User: The target is a thioesterase superfamily protein from Desulfococcus.

Target sequence: MEHPEESTAQEFTVDIDVRFRDLDAMGHVNNAVYFTYFEEGRKYFFYHLMQSQSAADFPFILARAECDYRRPIQLADPLSLRMHVSEMGGKSFILTYRLVHREDPSIVFATGKTVQVSYDYANQRTMTTSPEIRAKLAPYTAADAAR

Starting minibinder: DFFFRVVVEAKLKDGKAVLTVEIERLDDGGNRVRSRFTFRVNDDDDDDDDDDDDLFARLALKFNEILEKLARADSPEEMLAAAAEALRELRALQ

Co-folded model of the target and the binder:
């Protein structure tokens, strides 16, 4: 019938300003800097979720990170990084990222995913994601399946 | 649809922890060129899979160090060099 309704979970959005030092000699953002943009967005997402800027309140380690570079970024490009949880497991969750033009989100510069695993730093082992964190992630979690 | 791709992953395979760095790009002729670096942790501990997630997490901490180095490289060539050096260091630690 219709295709409509991809009533997605909320996206968490961070505006990213390209810095002159992010550019290579060709005037494009260095490929490695895209992961730094993802990291910055993830940091602010966790600050928002936990209402804290203390890294000790973010009991996660990364187990996977990937980035598809789709369009070069130039200094004048106004960036919006958009994130949501595309999969929620017992100990881990997947963040999916879209780095898009702030004024025209159909222009996609990069897409990516990171796998965060809940980690008990004191005991040096993985742990089940707490119910509190799961509840905070839920508004940003896609309802069900990855299609 | 992409002109450059980077994947860094820590996972378990057959009871062994494996760290992979893969970098894919297009060459001048439009052909995809892939560089893949793999490090396998020697499996000396209990092979029972009830704590496989803990082995996985320990490996993931090491890949975070690699990801940080890759994220600070100024070029694809520097990324490849950083990946190779990091894996060399891991092998030396045994």
């Amino acid at each position: 019938m219709e295709h409509p309704e991809e009533s997605t979970a909320q996206e968490f959005t961070v505006d990213i300003d390209v810095r002159f030092r992010d550019l290579d000699a060709m005037g494009h953002v260095n490929n490695a800097v895209y992961f730094t943009y993802f990291e910055e967005g993830r940091k602010y997402f966790f600050y928002h979720l936990m209402q804290s800027q203390s890294a000790a309140d973010f009991p996660f380690i990364l187990a996977r990170a990937e980035c598809d570079y789709r369009r070069p970024i130039q200094l004048a490009d106004p960036l919006s990084l958009r994130m949501h949880v595309s999969e929620m497991g017992g100990k881990s969750f997947i963040l999916t990222y879209r780095l898009v033009h702030r004024e025209d989100p159909s222009i996609v510069f990069a897409t990516g995913k990171t796998v965060q695993v809940s980690y008990d730093y004191a005991n040096q082992r993985t742990m089940t994601t707490s119910p509190e964190i799961r509840a905070k992630l839920a508004p940003y979690t896609a309802a069900d399946a990855a299609r | 649809d992409f002109f450059f791709r980077v994947v860094v992953e820590a996972k378990l395979k057959d009871g062994k922890a494996v760290l992979t760095v893969e970098i894919e790009r297009l060459d001048d002729g439009g052909n995809r060129v892939r560089s893949r670096f793999t490090f396998r942790v020697n499996d000396d501990d209990d092979d029972d899979d009830d704590d496989d997630d803990d082995l996985f997490a320990r490996l993931a901490l090491k890949f975070n160090e690699i990801l940080e180095k890759l994220a600070r490289a100024d070029s694809p060539e520097e990324m490849l060099a950083a990946a190779a050096e990091a894996l060399r260091e891991l092998r030396a630690l045994q």

All structures and binding effects here are computed rather than measured.

Step 1 is V7A. V7, in the binder's first strand, rests against target E66. What is the expected binding outcome?

Expert: Probably diminished binding, so the starting design remains the baseline. A7 still reaches E66, but binder D1 loses its salt bridge to target R70, and binder F3 leaves target R71 and P72. Alanine favors strands less than valine does, which may loosen this end of the binder.

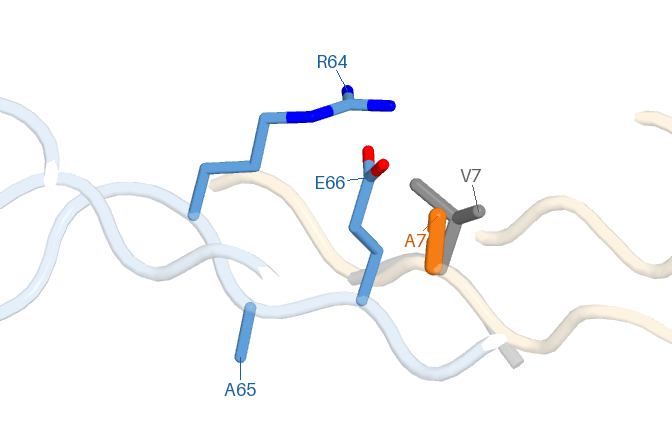
V7A beside target R64, A65 and E66, with the old side chain gray, the new one orange and target residues blue. These views use one predicted model apiece and draw its polar contacts as dashes; the description keeps to bonds found in a majority of the models.

User: Step 2 is F2M, in the binder's opening loop, where F2 lies against target D68. Is predicted binding up, down or flat?

Expert: Down. M2 contacts target R70 instead, and the binder's D1 salt bridge disappears, along with the contacts of F3 with target P72 and L67 with target F35. A flexible methionine may position this loop less well than a ring.

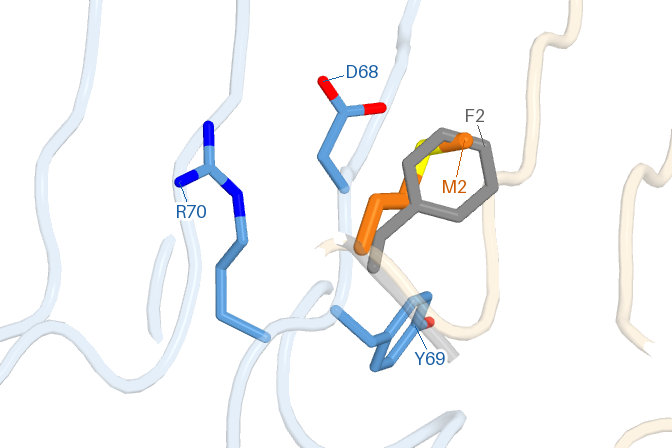
F2M with target D68, Y69 and R70.

User: Step 3 is R5Y. The binder's strand residue R5 forms salt bridges with target E66 and D68, though it sits near the positive R64. How does the edit compare with the baseline?

Expert: It probably underperforms. Y5 hydrogen-bonds to E66 and lies against C67 and D68, but the salt bridges are gone and the opening loop loses contacts. Pairing with these acids likely outweighs any repulsion from R64.

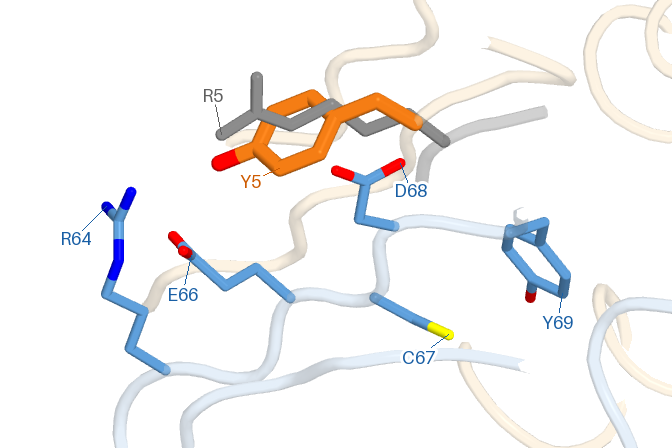
R5Y with target R64, E66, C67 and D68.

User: Step 4 is F4L+A57V. Binder F4 touches target N31 and Y69, with a backbone hydrogen bond to Y69. A57, in the binder's first helix, touches target Y119. What consequence does the pair have for binding?

Expert: Predicted binding becomes stronger, and F4L+A57V becomes the baseline. Both new residues keep the same partners. Leucine may fit more easily beside Y69, or valine may cover more of Y119, but neither edit can be credited separately.

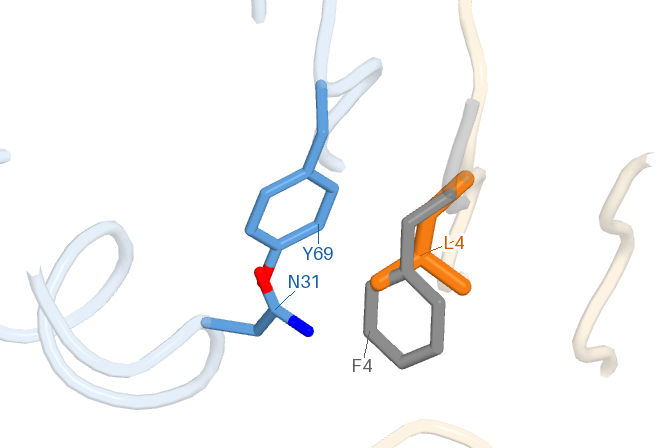
F4L with target N31 and Y69.

User: Step 5 is F3G. The binder's loop residue F3 spreads across target Y69, R70, R71 and P72 and makes a backbone hydrogen bond with Y69. What outcome is expected?

Expert: Probably diminished binding. G3 only grazes Y69, while binder F2 moves from D68 onto Y69, R71 and P72. In this arrangement, the neighboring ring apparently cannot make up for the lost side chain and backbone bond.

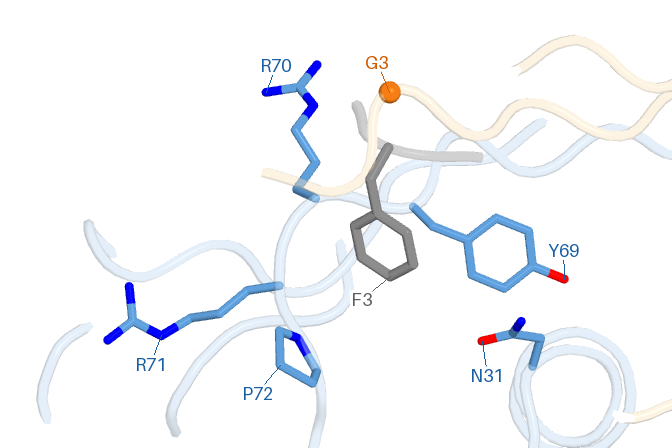
F3G with target N31, Y69, R70, R71 and P72.

User: Step 6 is A71S. In the binder's first helix, A71 just brushes target A32 and V33. Up, down or flat?

Expert: Flat in the predictions, so the baseline keeps alanine. S71 makes similarly faint contact with target A32, F35 and T36, and binder D53 leaves target R125. So light a contact probably leaves room for a small polar group.

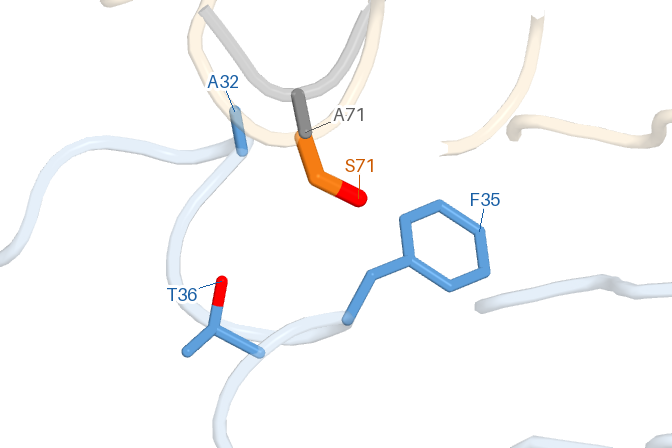
A71S with target A32, F35 and T36.

User: Step 7 is L67K+S75H. Binder L67, in the first helix, nestles against target F35 and A65, while the loop residue S75 has no lasting target contact. How does this fare against the baseline?

Expert: It probably falls short. K67 leaves F35 and A65 and only skims target E39, and H75 stays clear of the target. Binder D53 also loses target R125 and T126, and binder M79 loses target A32. Putting a charge on a hydrophobic patch is the likelier cause, though S75H may contribute.

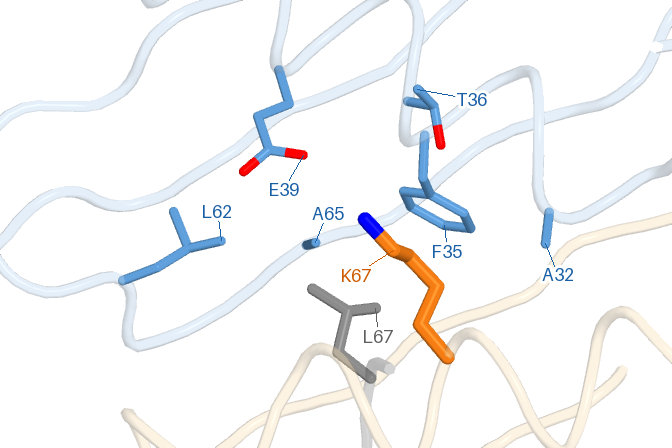
L67K with target F35, E39, A65 and nearby residues.

User: Step 8 is L4N. Binder L4 leans on target N31 and Y69 and shares a backbone hydrogen bond with Y69. What does the edit do to binding?

Expert: Binding is predicted to strengthen, and L4N joins the baseline. N4 keeps only the backbone bond. The opening loop rearranges, with F3 giving up its own bond to Y69 and its R70 contact. Farther away, binder L61 gains target I61 and Y121, and binder N64 hydrogen-bonds to target E39. Position 4 seems not to need a hydrophobic side chain, and the gain may come from the helix settling differently.

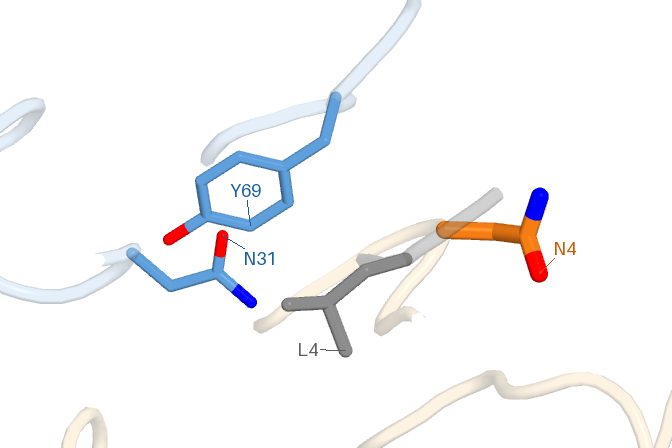
L4N with target N31 and Y69.

User: Step 9 is V8L+L67V. The binder's V8 pairs with target A65 through the backbone, and its L67 contacts target F35 and A65. What is the expected outcome?

Expert: Probably weaker binding. L8 and V67 keep those interactions, so the contacts offer no clear explanation. Valine is shorter than leucine and less suited to a helix, but this step cannot separate the edits.

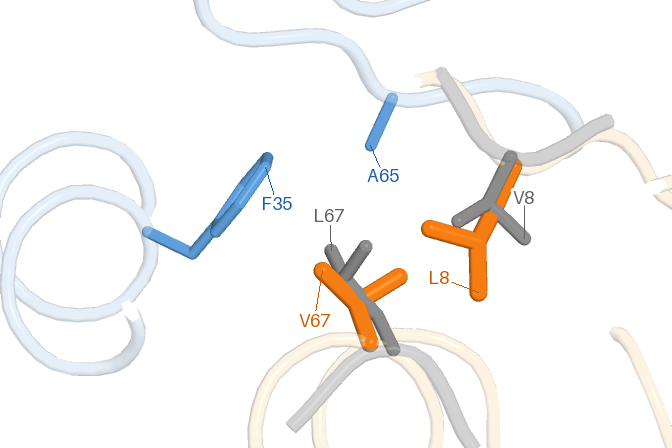
V8L+L67V with target F35 and A65.

User: Step 10 is F63L. From the binder's first helix, F63 covers target L62, A63, R64 and A65. Is the prediction up, down or flat?

Expert: Up, and F63L is carried forward. L63 keeps target L62, A63 and R64 but lets go of A65. Binder D53 now hydrogen-bonds to the backbone of target T126, F56 touches T126, and V57 reaches target I61, while binder A60 and L61 lose contacts. The smaller side chain may let the start of the helix sit closer to the target.

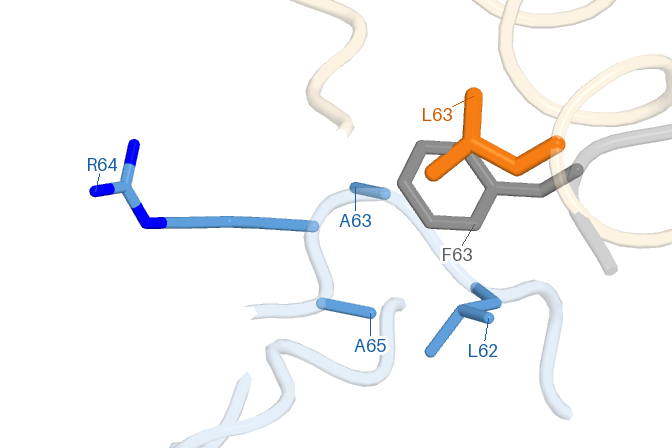
F63L with target L62, A63, R64 and A65.

User: Step 11 is A82I, in the binder's second helix, where A82 makes no persistent contact with the target. How does it compare with the baseline?

Expert: It probably underperforms. I82 does not engage the target either, and binder L63 slips off target R64. The contacts explain little here, though the added bulk might disturb the binder's own packing.

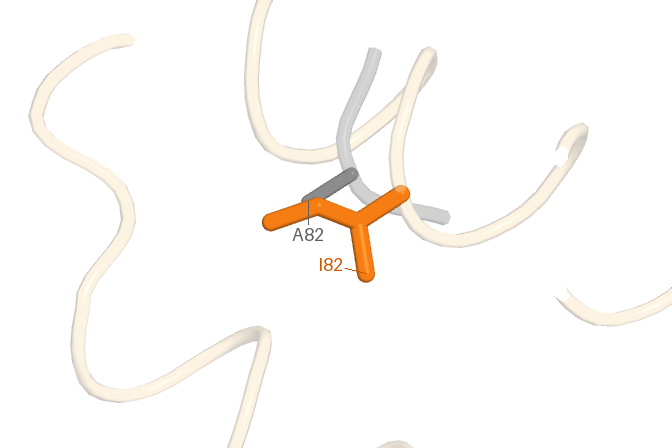
A82I, with no target residue close enough to be drawn.

User: Step 12 is V8L alone. Binder V8 still has its backbone hydrogen bond to target A65. What consequence does that edit have?

Expert: Essentially none in the predictions, and V8 stays. L8 preserves the bond, which needs no particular side chain. Binder N64 gains target L62, while binder L63 and A71 lose target R64 and A32. This points to L67V as the cost in step 9, although the baseline has since changed.

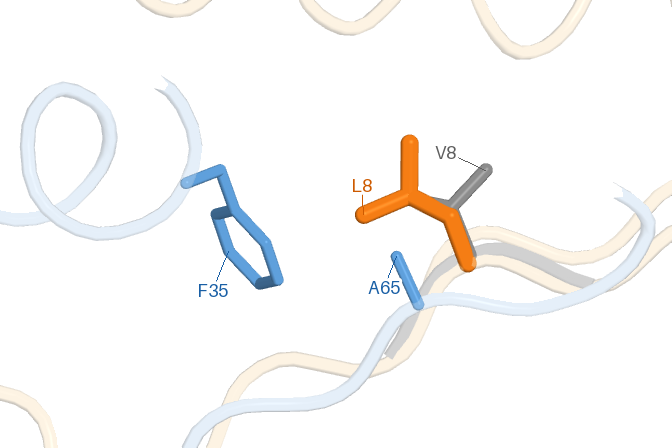
V8L with target F35 and A65.

User: Step 13 is N4L+A60L. Binder N4 makes its backbone bond with target Y69, and A60, in the first helix, lightly touches target I61, L62 and A63. What binding outcome is expected?

Expert: Probably unchanged binding, so neither edit is kept. L4 regains contact with N31 and Y69, the opening loop recovers earlier contacts, and L60 presses against target I61 and A63. However, binder D53 loses its bond to the T126 backbone, and V57 leaves target I61. Gains and losses may cancel, and the effect of each edit remains unknown.

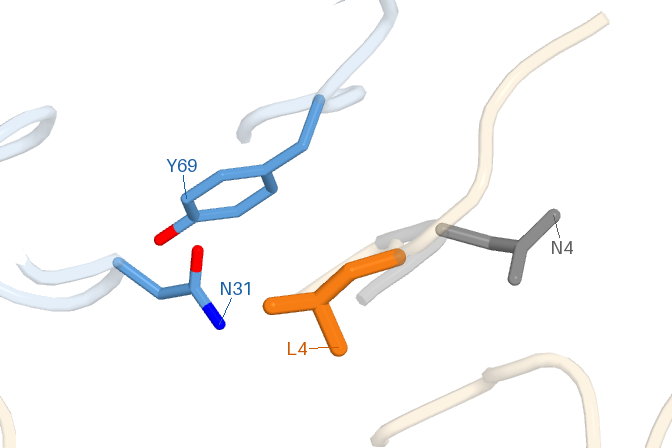
N4L with target N31 and Y69.

User: Step 14 is F3G again, with binder F3 now resting on target N31 and Y69. Up, down or flat?

Expert: Flat, as modelled, and F3 stays. G3 gives up the ring's contacts but makes a backbone hydrogen bond with Y69. In step 5 the same edit removed that bond and broader contacts, which may explain the difference. The value of this ring seems to depend on how the loop lies.

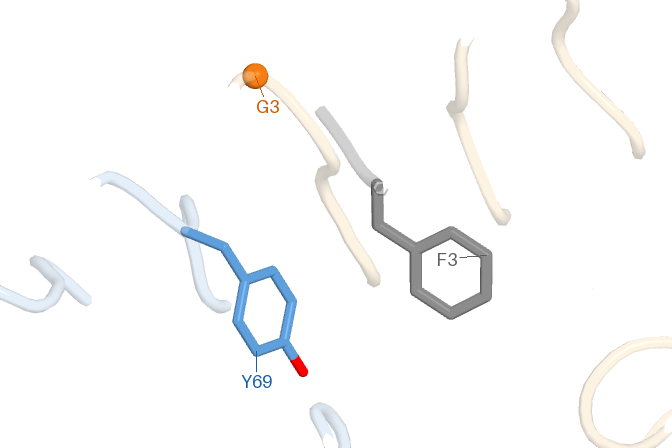
F3G beside target Y69, with the old binder laid onto the new pose.

User: Step 15 is F2Y. Binder F2 now sits against target Y69 and P72. How does the edit measure up to the baseline?

Expert: It probably matches it and is not adopted. Y2 holds no consistent target contact, so those of F2 appear dispensable in this arrangement. Methionine fares worse in step 2, but on a different baseline, so any preference for a ring is tentative.

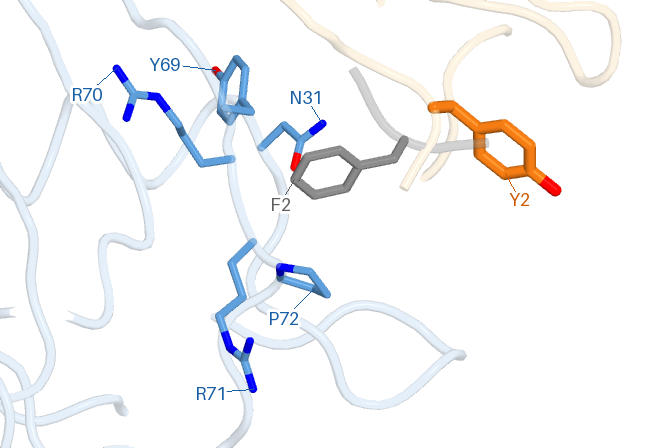
F2Y with target N31, Y69, R70, R71 and P72.

User: Step 16 is L61M. In the binder's first helix, L61 only grazes target I61. What is the consequence for binding?

Expert: No real change is predicted, and L61 stays. M61 reaches target I61 and Y119 more fully. The extra hydrophobic contact may be offset by the cost of ordering a more flexible side chain.

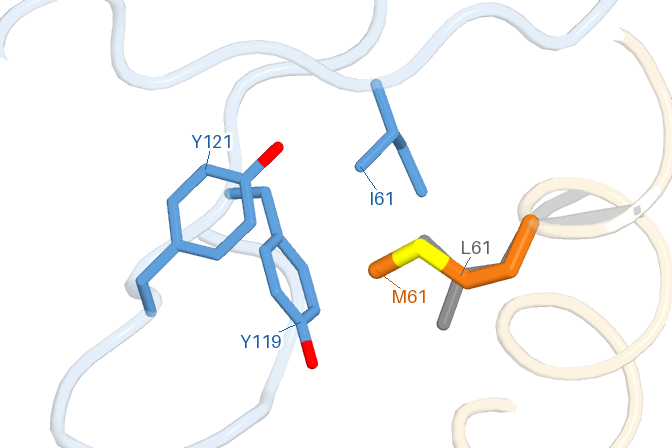
L61M with target I61, Y119 and Y121.

User: Step 17 is V7L, with binder V7 still against target E66. What outcome is expected?

Expert: Probably unchanged binding, so the baseline holds. L7 keeps E66 and adds target R64. Together with the predicted loss from alanine in step 1, this suggests that the position benefits from some bulk and that valine supplies enough.

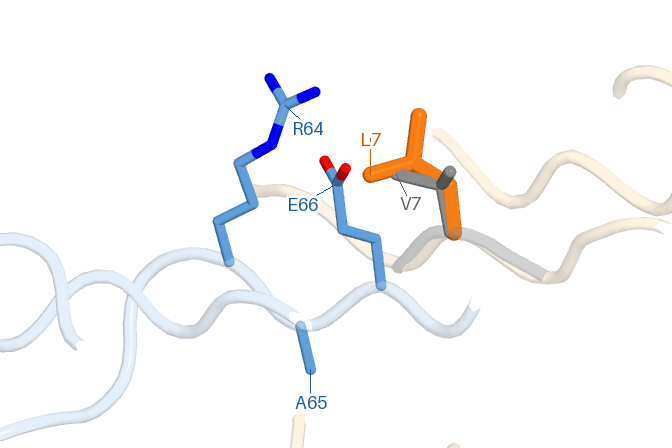
V7L with target R64, A65 and E66.

User: Which design comes out best overall, and what does this target want from a binder?

Expert: The best is the baseline from step 10, carrying F4N+A57V+F63L. It is predicted to bind far better than the start, with a confidently modelled interface.

Final sequence: DFFNRVVVEAKLKDGKAVLTVEIERLDDGGNRVRSRFTFRVNDDDDDDDDDDDDLFVRLALKLNEILEKLARADSPEEMLAAAAEALRELRALQ

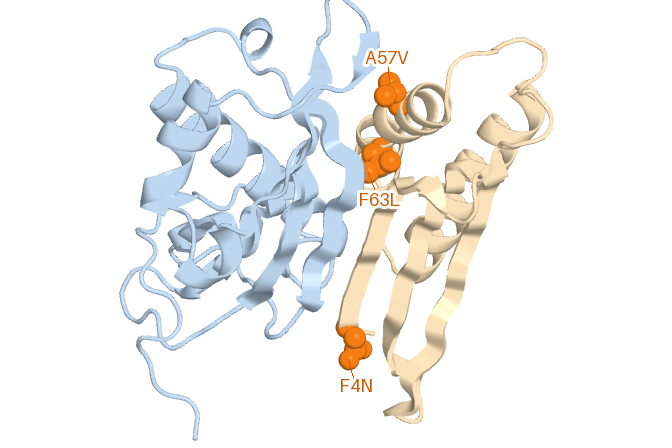
The whole final complex, with the target pale blue, the binder pale orange and side chains that differ from the start as orange spheres.

The predictions favor a binder strand that pairs with the target's strand, through backbone hydrogen bonds from binder N4, V6, V8 and A10 to target Y69, C67, A65 and A63. Its side chains complement that surface: R5 meets the acids E66 and D68, E9 meets R64, and V6 lies against F35 and Y69. Binder position 4 does well with asparagine, and positions 7 and 8 accept valine or leucine.

Alongside the strand, the predictions favor a helix with moderately sized hydrophobic residues: leucine rather than phenylalanine at 63, over target L62 to R64, and leucine at 67, against target F35 and A65. Binder F56 and V57 cover target V117, I61 and Y119, and D53 hydrogen-bonds to target T126, though their individual contributions are not isolated.

The predictions argue against losing the charge at binder position 5, shrinking 7 to alanine or enlarging 82 to isoleucine. Lysine and valine at 67 also look unfavorable, though each appears only with another edit. Changes to the opening loop depend on context, and extra contact at positions 7 and 61 brings no predicted gain.